# Mutating a minibinder against a PglD N-terminal domain-containing protein

The target is a bacterial PglD N-terminal domain-containing protein.

Target sequence: MKDMVVVGTALFAEVVRDYFHEYTDYRVRAFACHAQYKDRDEYCGLPIVTIEDLERHHPPGEVDVFVAIGYRKMNKFRQSTYEELKGRGYSFASFIAPNVKTWSSNRFGENVFIFENNVIQPHVHIGNNTILWSGNHIGHHSSIGNHCFISSHVVVSGSCRIGDNCFLGVNSTLHDSLSIGPENLIGAGAVVARDTREREVFVPSATKAFPKTSDQLEF

Starting minibinder: SEEAKEAIEAARELAKEYKENFIREQSEVGPKEIEELDQELKEFEKALEDFLNGNFDPNNPWQQGFKEHGVKSPQDVRHFFYSLYPFP

Here is the predicted structure of the unmutated complex.
């Protein structure tokens, strides 16, 4: 099946359409949103259909869907829409950018979107409905759960297990062999060096200037 | 202080930019979702203003975070904010 519907009517949905059109044989035929959020008939030159009426326009089996809803409420809004459409019999598109090397030992769920320049090592598993923005490093034998949002330039060291509904901020780092509980918010630039419990929030401290100037040091 | 004034203004500018980004970037954002975000951002701004003016409330989780991270300057505020509210 090469026809698809993107769920979402904002910039991420436009970007998702652009990537599918540039790199795959998929063709987006419509954008979709729930009826309460539909305030116009078209987006990016394509019709907007309501999710409530999706079968009338695009029945299951005739299109694949991609849910391009963001990270709000620890990804739970994206999760809810994904689960709704899955329960209605829709199949999901996934995207992995062409310059991302994958291994036969990797496993990827459905409704996955992996931007360019990700390093994904062997034996990595990535769950359903998980988004990896550009330039992350996902270490060997690590797993990322369902409904996660991995920003850009994140380092997940080897043998980590990341629970469902996590948000990992830009340039954050997980040390080797960590268990990360579900619904963790790992703030941009945070370095996590221990296992975490569910629903933890990490806010890193800013780097402070050293009291000597560079010309006072023997460099 | 002047540094506190600048930090509070930085928070207001960041909150405004984040809200505009949220509306633009996030799908299925209607008046209810915008109102909820606006309330959270106003709570952040108020908590920061009170903290920097010496009105510390130990039950306010924002202010506990500001204290733990030594939030004082505009740069401290930007760093703290970006850790929780990513920009595209």
């Amino acid at each position: 099946m090469k026809d698809m519907v993107v769920v979402g009517t904002a910039l991420f949905a436009e970007v998702v359409r652009d990537y599918f059109h540039e790199y795959t044989d998929y063709r987006v035929r419509a954008f979709a949103c729930h009826a309460q959020y539909k305030d116009r008939d078209e987006y990016c030159g394509l019709p907007i259909v309501t999710i409530e009426d999706l079968e009338r326009h695009h029945p299951p089996g005739e299109v694949d869907v991609f849910v391009a809803i963001g990270y709000r409420k620890m990804n739970k809004f994206r999760q809810s829409t994904y689960e709704e459409l899955k329960g209605r019999g829709y199949s999901f598109a996934s995207f992995i950018a062409p310059n991302v090397k994958t291994w036969s030992s990797n496993r990827f769920g459905e409704n996955v979107f992996i931007f360019e320049n990700n390093v994904i090592q062997p034996h990595v598993h990535i769950g359903n409905n998980t988004i990896l923005w550009s330039g992350n490093h996902i270490g060997h034998h690590s797993s990322i759960g369902n409904h996660c949002f991995i920003s850009s330039h994140v380092v997940v060291s080897g043998s980590c297990r990341i629970g469902d509904n996590c948000f990992l901020g830009v340039n954050s780092t997980l040390h080797d062999s960590l268990s990360i509980g579900p619904e963790n918010l790992i703030g941009a630039g945070a370095v996590v060096a221990r296992d975490t419990r569910e629903r933890e929030v990490f806010v890193p401290s800013a780097t402070k200037a050293f009291p000597k100037t560079s010309d006072q040091l023997e460099f | 202080s002047e540094e506190a004034k600048e930090a509070i203004e930085a928070a207001r500018e960041l909150a405004k930019e984040y809200k505009e980004n949220f509306i633009r970037e996030q799908s299925e954002v209607g008046p209810k979702e915008i109102e909820e975000l606006d309330q959270e951002l106003k709570e952040f701004e108020k908590a920061l203003e009170d903290f920097l003016n010496g009105n510390f409330d130990p039950n306010n989780p924002w202010q506990q975070g500001f204290k733990e991270h030594g939030v004082k300057s505009p740069q401290d505020v930007r760093h703290f904010f970006y850790s929780l509210y990513p920009f595209p």

All structures and changes in binding described here are computed predictions, not measurements.

## Trial 1: Q26R

Binder Gln26, in helix 1, rests against target Arg72. With Q26R, the design ranks worse than the start, which remains the incumbent. The new arginine lies against target Tyr71 instead and hydrogen-bonds to it. A positive charge may be unwelcome so near Arg72.

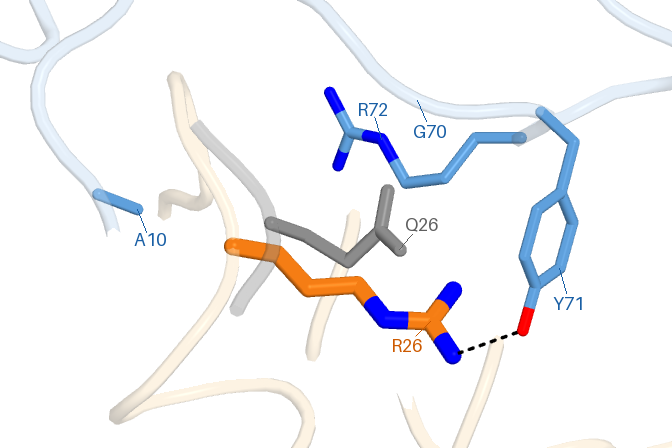
Q26R near target Tyr71 and Arg72, with the old side chain gray, the new one orange and target residues blue. The close-ups each come from a single predicted structure, whose polar contacts are dashed; the text goes by what most predictions agree on, which may be fewer bonds.

## Trial 2: R24H, E28L, Y82I and P86V

Binder Arg24, in helix 1, touches target Leu11. Loop residue Glu28 fits against target Cys33, His34 and Tyr37, hydrogen-bonding to the backbone and side chain of His34. Binder Tyr82, in helix 4, has no stable partner, while loop residue Pro86 meets target Tyr71 and Phe167.

Predicted affinity is far lower, and the set is discarded. The binder can no longer be placed reliably on the target. Leucine's inability to form glutamate's side-chain hydrogen bonds is a plausible cause, but any of these mutations could contribute.

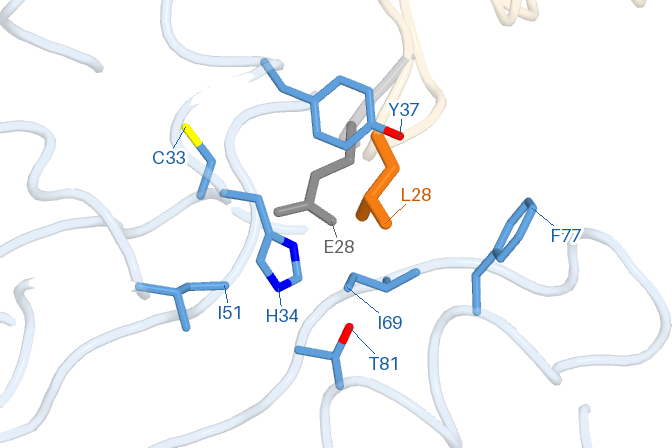
E28L among target Cys33, His34 and Tyr37.

## Trial 3: E28A

E28A alone shortens the binder glutamate that engages target His34. The mutation is predicted to weaken binding and is dropped. Alanine keeps contact with target Tyr37 and a backbone hydrogen bond to Arg72, but loses Cys33 and His34. The site seems to need glutamate's reach and hydrogen-bond acceptors.

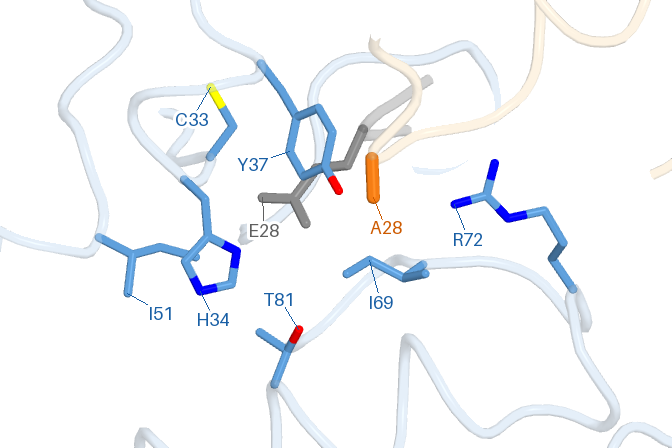
E28A with target Cys33, His34, Tyr37 and Arg72.

## Trial 4: P86N

Pro86, in the binder's terminal loop, leans on target Tyr71 and Phe167. P86N is superior by the score and becomes the incumbent. Asparagine only grazes those residues and target Val170 and Ala188, while binder Ser83 shifts from target Val203 to Pro204. Such light contacts do not explain the gain, though removing proline may let the backbone settle more comfortably.

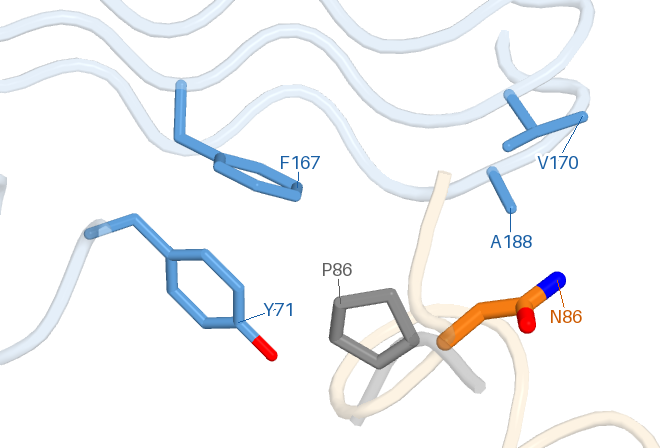
P86N beside target Tyr71, Phe167, Val170 and Ala188.

## Trial 5: G30N

Gly30, in a binder loop, just brushes target Tyr37. The G30N variant is expected to be a weaker binder and is set aside. Asparagine contacts Tyr37 and hydrogen-bonds to it, while binder Glu33 leaves that tyrosine for target Phe77 and a salt bridge with Arg72. The new bond may merely displace an existing one, at the cost of glycine's conformational freedom.

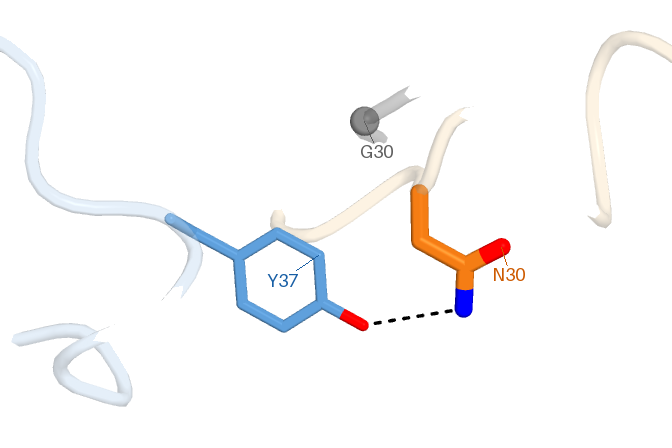
G30N next to target Tyr37.

## Trial 6: Y18L, E28D, E33D and S83V

Binder Tyr18, in helix 1, skims target Tyr71, and Glu28 holds target His34. Binder Glu33, in helix 2, bonds to target Tyr37 and touches Arg72. Binder Ser83, in helix 4, meets target Pro204 and shares a backbone hydrogen bond with Ala188.

The combination ranks worse, so the incumbent stays. In the binder, Leu18 has no lasting contact, Asp28 loses target Cys33 and His34, and Asp33 trades Tyr37 for a salt bridge with Arg72. Val83 touches target Gly187, Val203 and Pro204 but lacks the Ala188 bond. Aspartate may be too short at position 28, although its effect is not isolated.

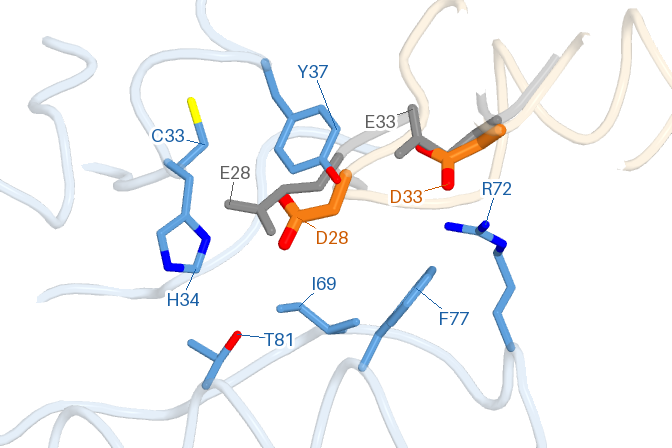
E28D and E33D with target His34, Tyr37 and Arg72.

## Trial 7: S83Y

Binder Ser83 sits against target Pro204, its backbone bonded to that of Ala188. S83Y proves inferior by the score and is not kept. Tyrosine touches both residues, but the hydrogen bond disappears and binder Leu84 loses target Leu185. The bulky ring probably prevents helix 4 from seating closely.

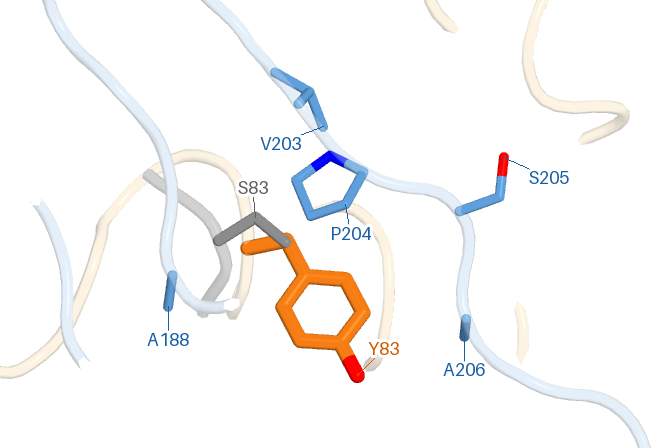
S83Y near target Ala188, Val203 and Pro204.

## Trial 8: N86W

Binder Asn86 makes only glancing contact with the target around Tyr71 and Phe167. N86W leaves predicted affinity essentially unchanged, and asparagine stays. Tryptophan spreads across target Tyr71, Trp133, Phe149, Ser151, Phe167 and Val170, and its backbone bonds to Tyr71. The contacts do not reveal why this broader coverage earns nothing.

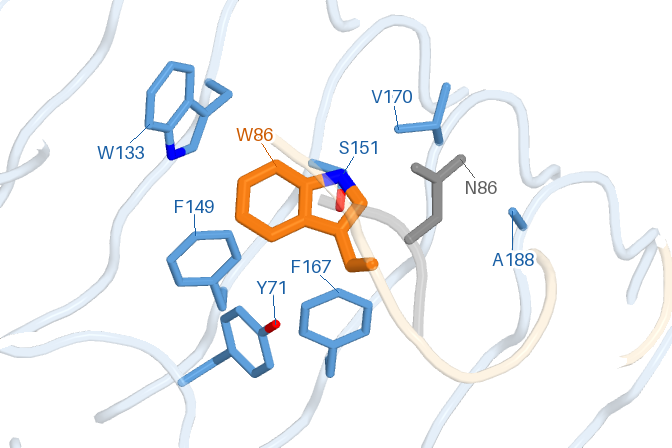
N86W among target Tyr71, Trp133, Phe149 and Phe167.

## Trial 9: F22W and Y82R

Binder Phe22, in helix 1, lies against target Arg72, and binder Tyr82 scarcely reaches target Ala188. Together the mutations are predicted to strengthen binding, and both enter the incumbent. Each new residue keeps its predecessor's partner. Tryptophan may offer arginine a better cation–π surface, but the gain cannot be assigned to either mutation alone.

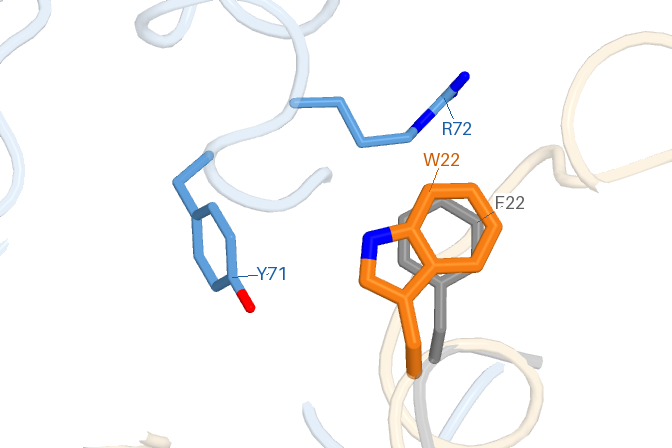
F22W beside target Tyr71 and Arg72.

## Trial 10: H79F

Binder His79, in helix 4, lies along target Pro204, Ser205 and Ala206. H79F ranks about level with the incumbent and is not adopted. Phenylalanine covers the same stretch, suggesting that a flat ring matters more here than histidine's polarity.

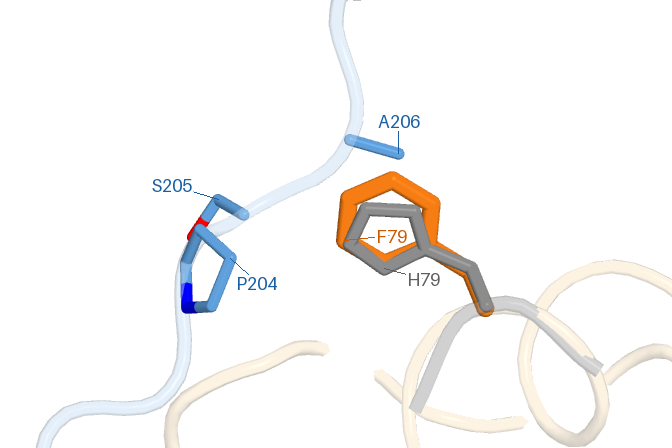
H79F along target Pro204, Ser205 and Ala206.

## Trial 11: Y18L, N21R, H79F and N86S

In the incumbent, Tyr18 hydrogen-bonds to target Tyr71, while its helix 1 neighbor Asn21 has no consistent partner. Binder His79 covers target Pro204 through Ala206, and Asn86 now rests on target Ala188.

Predicted affinity is higher, and the whole set is carried forward. Binder Leu18 and Arg21 make no stable target contact, Phe79 keeps histidine's partners, and the Ser86 backbone bonds to target Tyr71. Elsewhere, binder Glu25 and Gln26 gain backbone-to-backbone hydrogen bonds with target Phe12 and Gly70, respectively. Better seating of helix 1 may explain the result, though the responsible mutation is unknown.

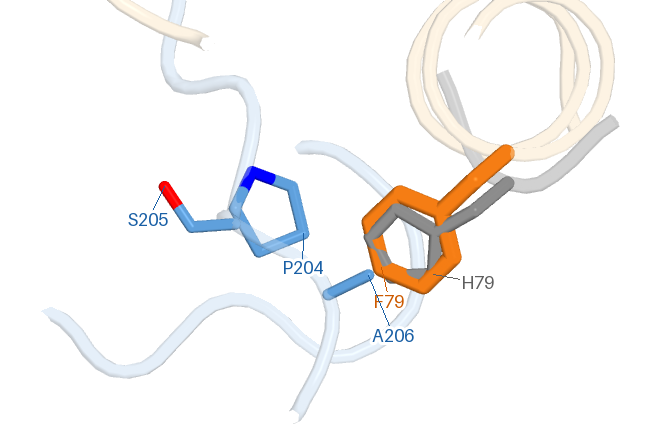
H79F with target Pro204, Ser205 and Ala206.

## Trial 12: G30L, H69I, F79W and F87L

Binder Gly30 grazes target Tyr37. His69, in binder helix 3, touches target Val203 and Ser205 and bonds to the Val203 backbone. Binder Phe79 covers target Pro204 through Ala206, and loop residue Phe87 lightly meets target Tyr71, Ser151 and Val170.

This design is far inferior by the score and is discarded. Binder Leu30 reaches target Gln36 and Tyr37, and Trp79 bonds to the Pro204 backbone. However, Ile69 exchanges the Val203 bond for one from its own backbone to Ser205, Leu87 disengages, and binder Gln26 loses its bonds to the backbone of target Tyr71 and Arg72. Those losses may outweigh the additions, but no single mutation can be blamed.

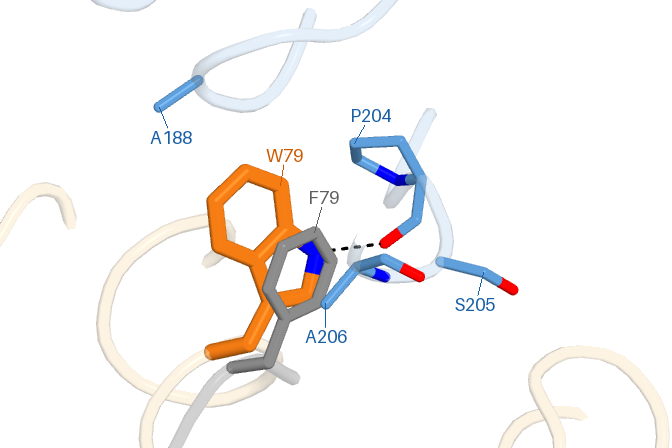
F79W near target Ala188, Pro204, Ser205 and Ala206.

## Trial 13: E28P and H69F

Binder Glu28 hydrogen-bonds to target His34, and binder His69 to the backbone of target Val203. The double mutant is expected to be a weaker binder, leaving the incumbent in place. Proline contacts target Tyr37, Ile69 and Phe77 but abandons His34, while phenylalanine touches Val203 without bonding. Binder Gln26 also loses target Gly70. Nonpolar contact seems a poor substitute for the lost hydrogen bonds, although the mutations' effects cannot be separated.

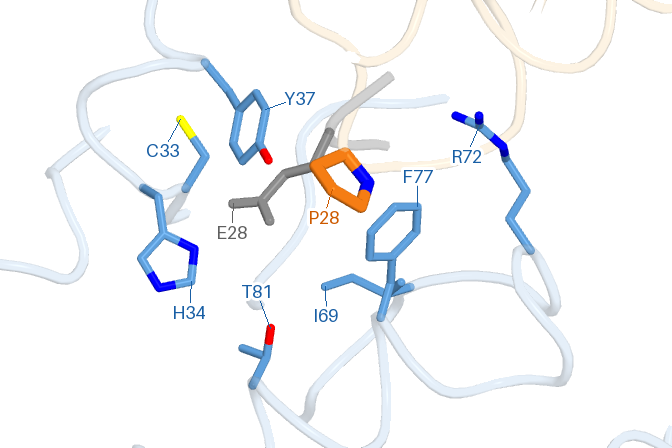
E28P among target His34, Tyr37, Ile69 and Phe77.

## Trial 14: E33S

Binder Glu33 rests on target Tyr37 and hydrogen-bonds to it. E33S makes no appreciable difference to predicted binding, so glutamate is retained. Serine bonds to target Arg72 instead, and binder Gln26 also settles against that arginine. One polar interaction may compensate for the other.

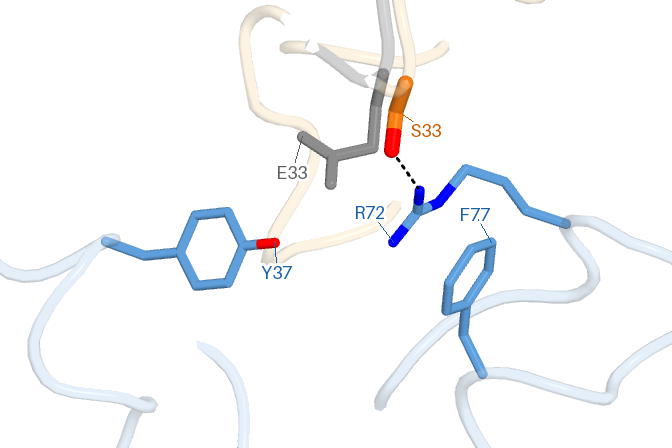
E33S with target Tyr37, Arg72 and Phe77.

## Trial 15: L84N

Binder Leu84, in helix 4, nestles against target Leu185 and Val203. L84N is predicted to weaken binding greatly and is rejected. Asparagine hardly reaches these residues, and binder Ser83 loses both its bond to target Ala188 and its contact with Pro204. A polar amide probably suits this hydrophobic patch poorly, loosening the neighboring interface too.

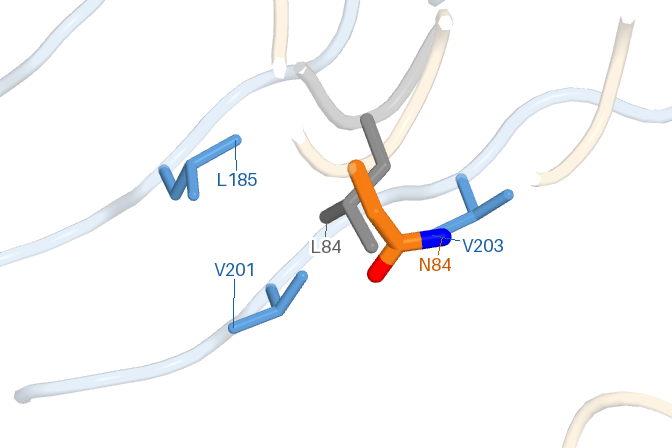
L84N beside target Leu185, Val201 and Val203.

## The resulting design: Y18L, N21R, F22W, H79F, Y82R and P86S

The incumbent from trial 11 is the best overall. It ranks far better than the start, and its interface is predicted with confidence.

Final sequence: SEEAKEAIEAARELAKELKERWIREQSEVGPKEIEELDQELKEFEKALEDFLNGNFDPNNPWQQGFKEHGVKSPQDVRFFFRSLYSFP

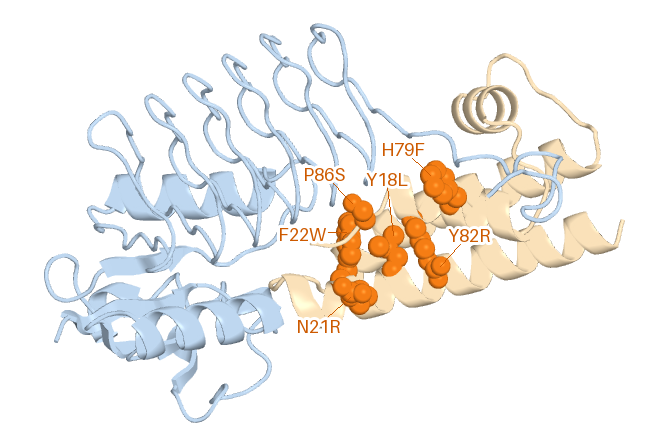
The final complex, with the target pale blue, the binder pale orange and side chains that differ from the start as orange spheres.

## What the target wants from a binder

The predictions most clearly favor glutamate at binder position 28, reaching target His34, and hydrophobic leucine at 84, against target Leu185 and Val203. They also favor neutral glutamine at 26, glycine at 30 and a small serine at 83, whose backbone pairs with target Ala188. Binder residues 24 to 27 supply hydrogen bonds to the target backbone that appear worth preserving.

Evidence from combined mutations more tentatively supports tryptophan at 22, against target Arg72, and histidine at 69, bonded to target Val203. Position 79 accepts histidine or phenylalanine, 33 accepts glutamate or serine, and 86 does better with asparagine than proline while tolerating other sizes.

The changes to avoid are a shortened or nonpolar residue at 28, a polar one at 84, bulk at 83 and arginine at 26. In these models, extra contact is no assurance of tighter binding, especially when it displaces an established hydrogen bond.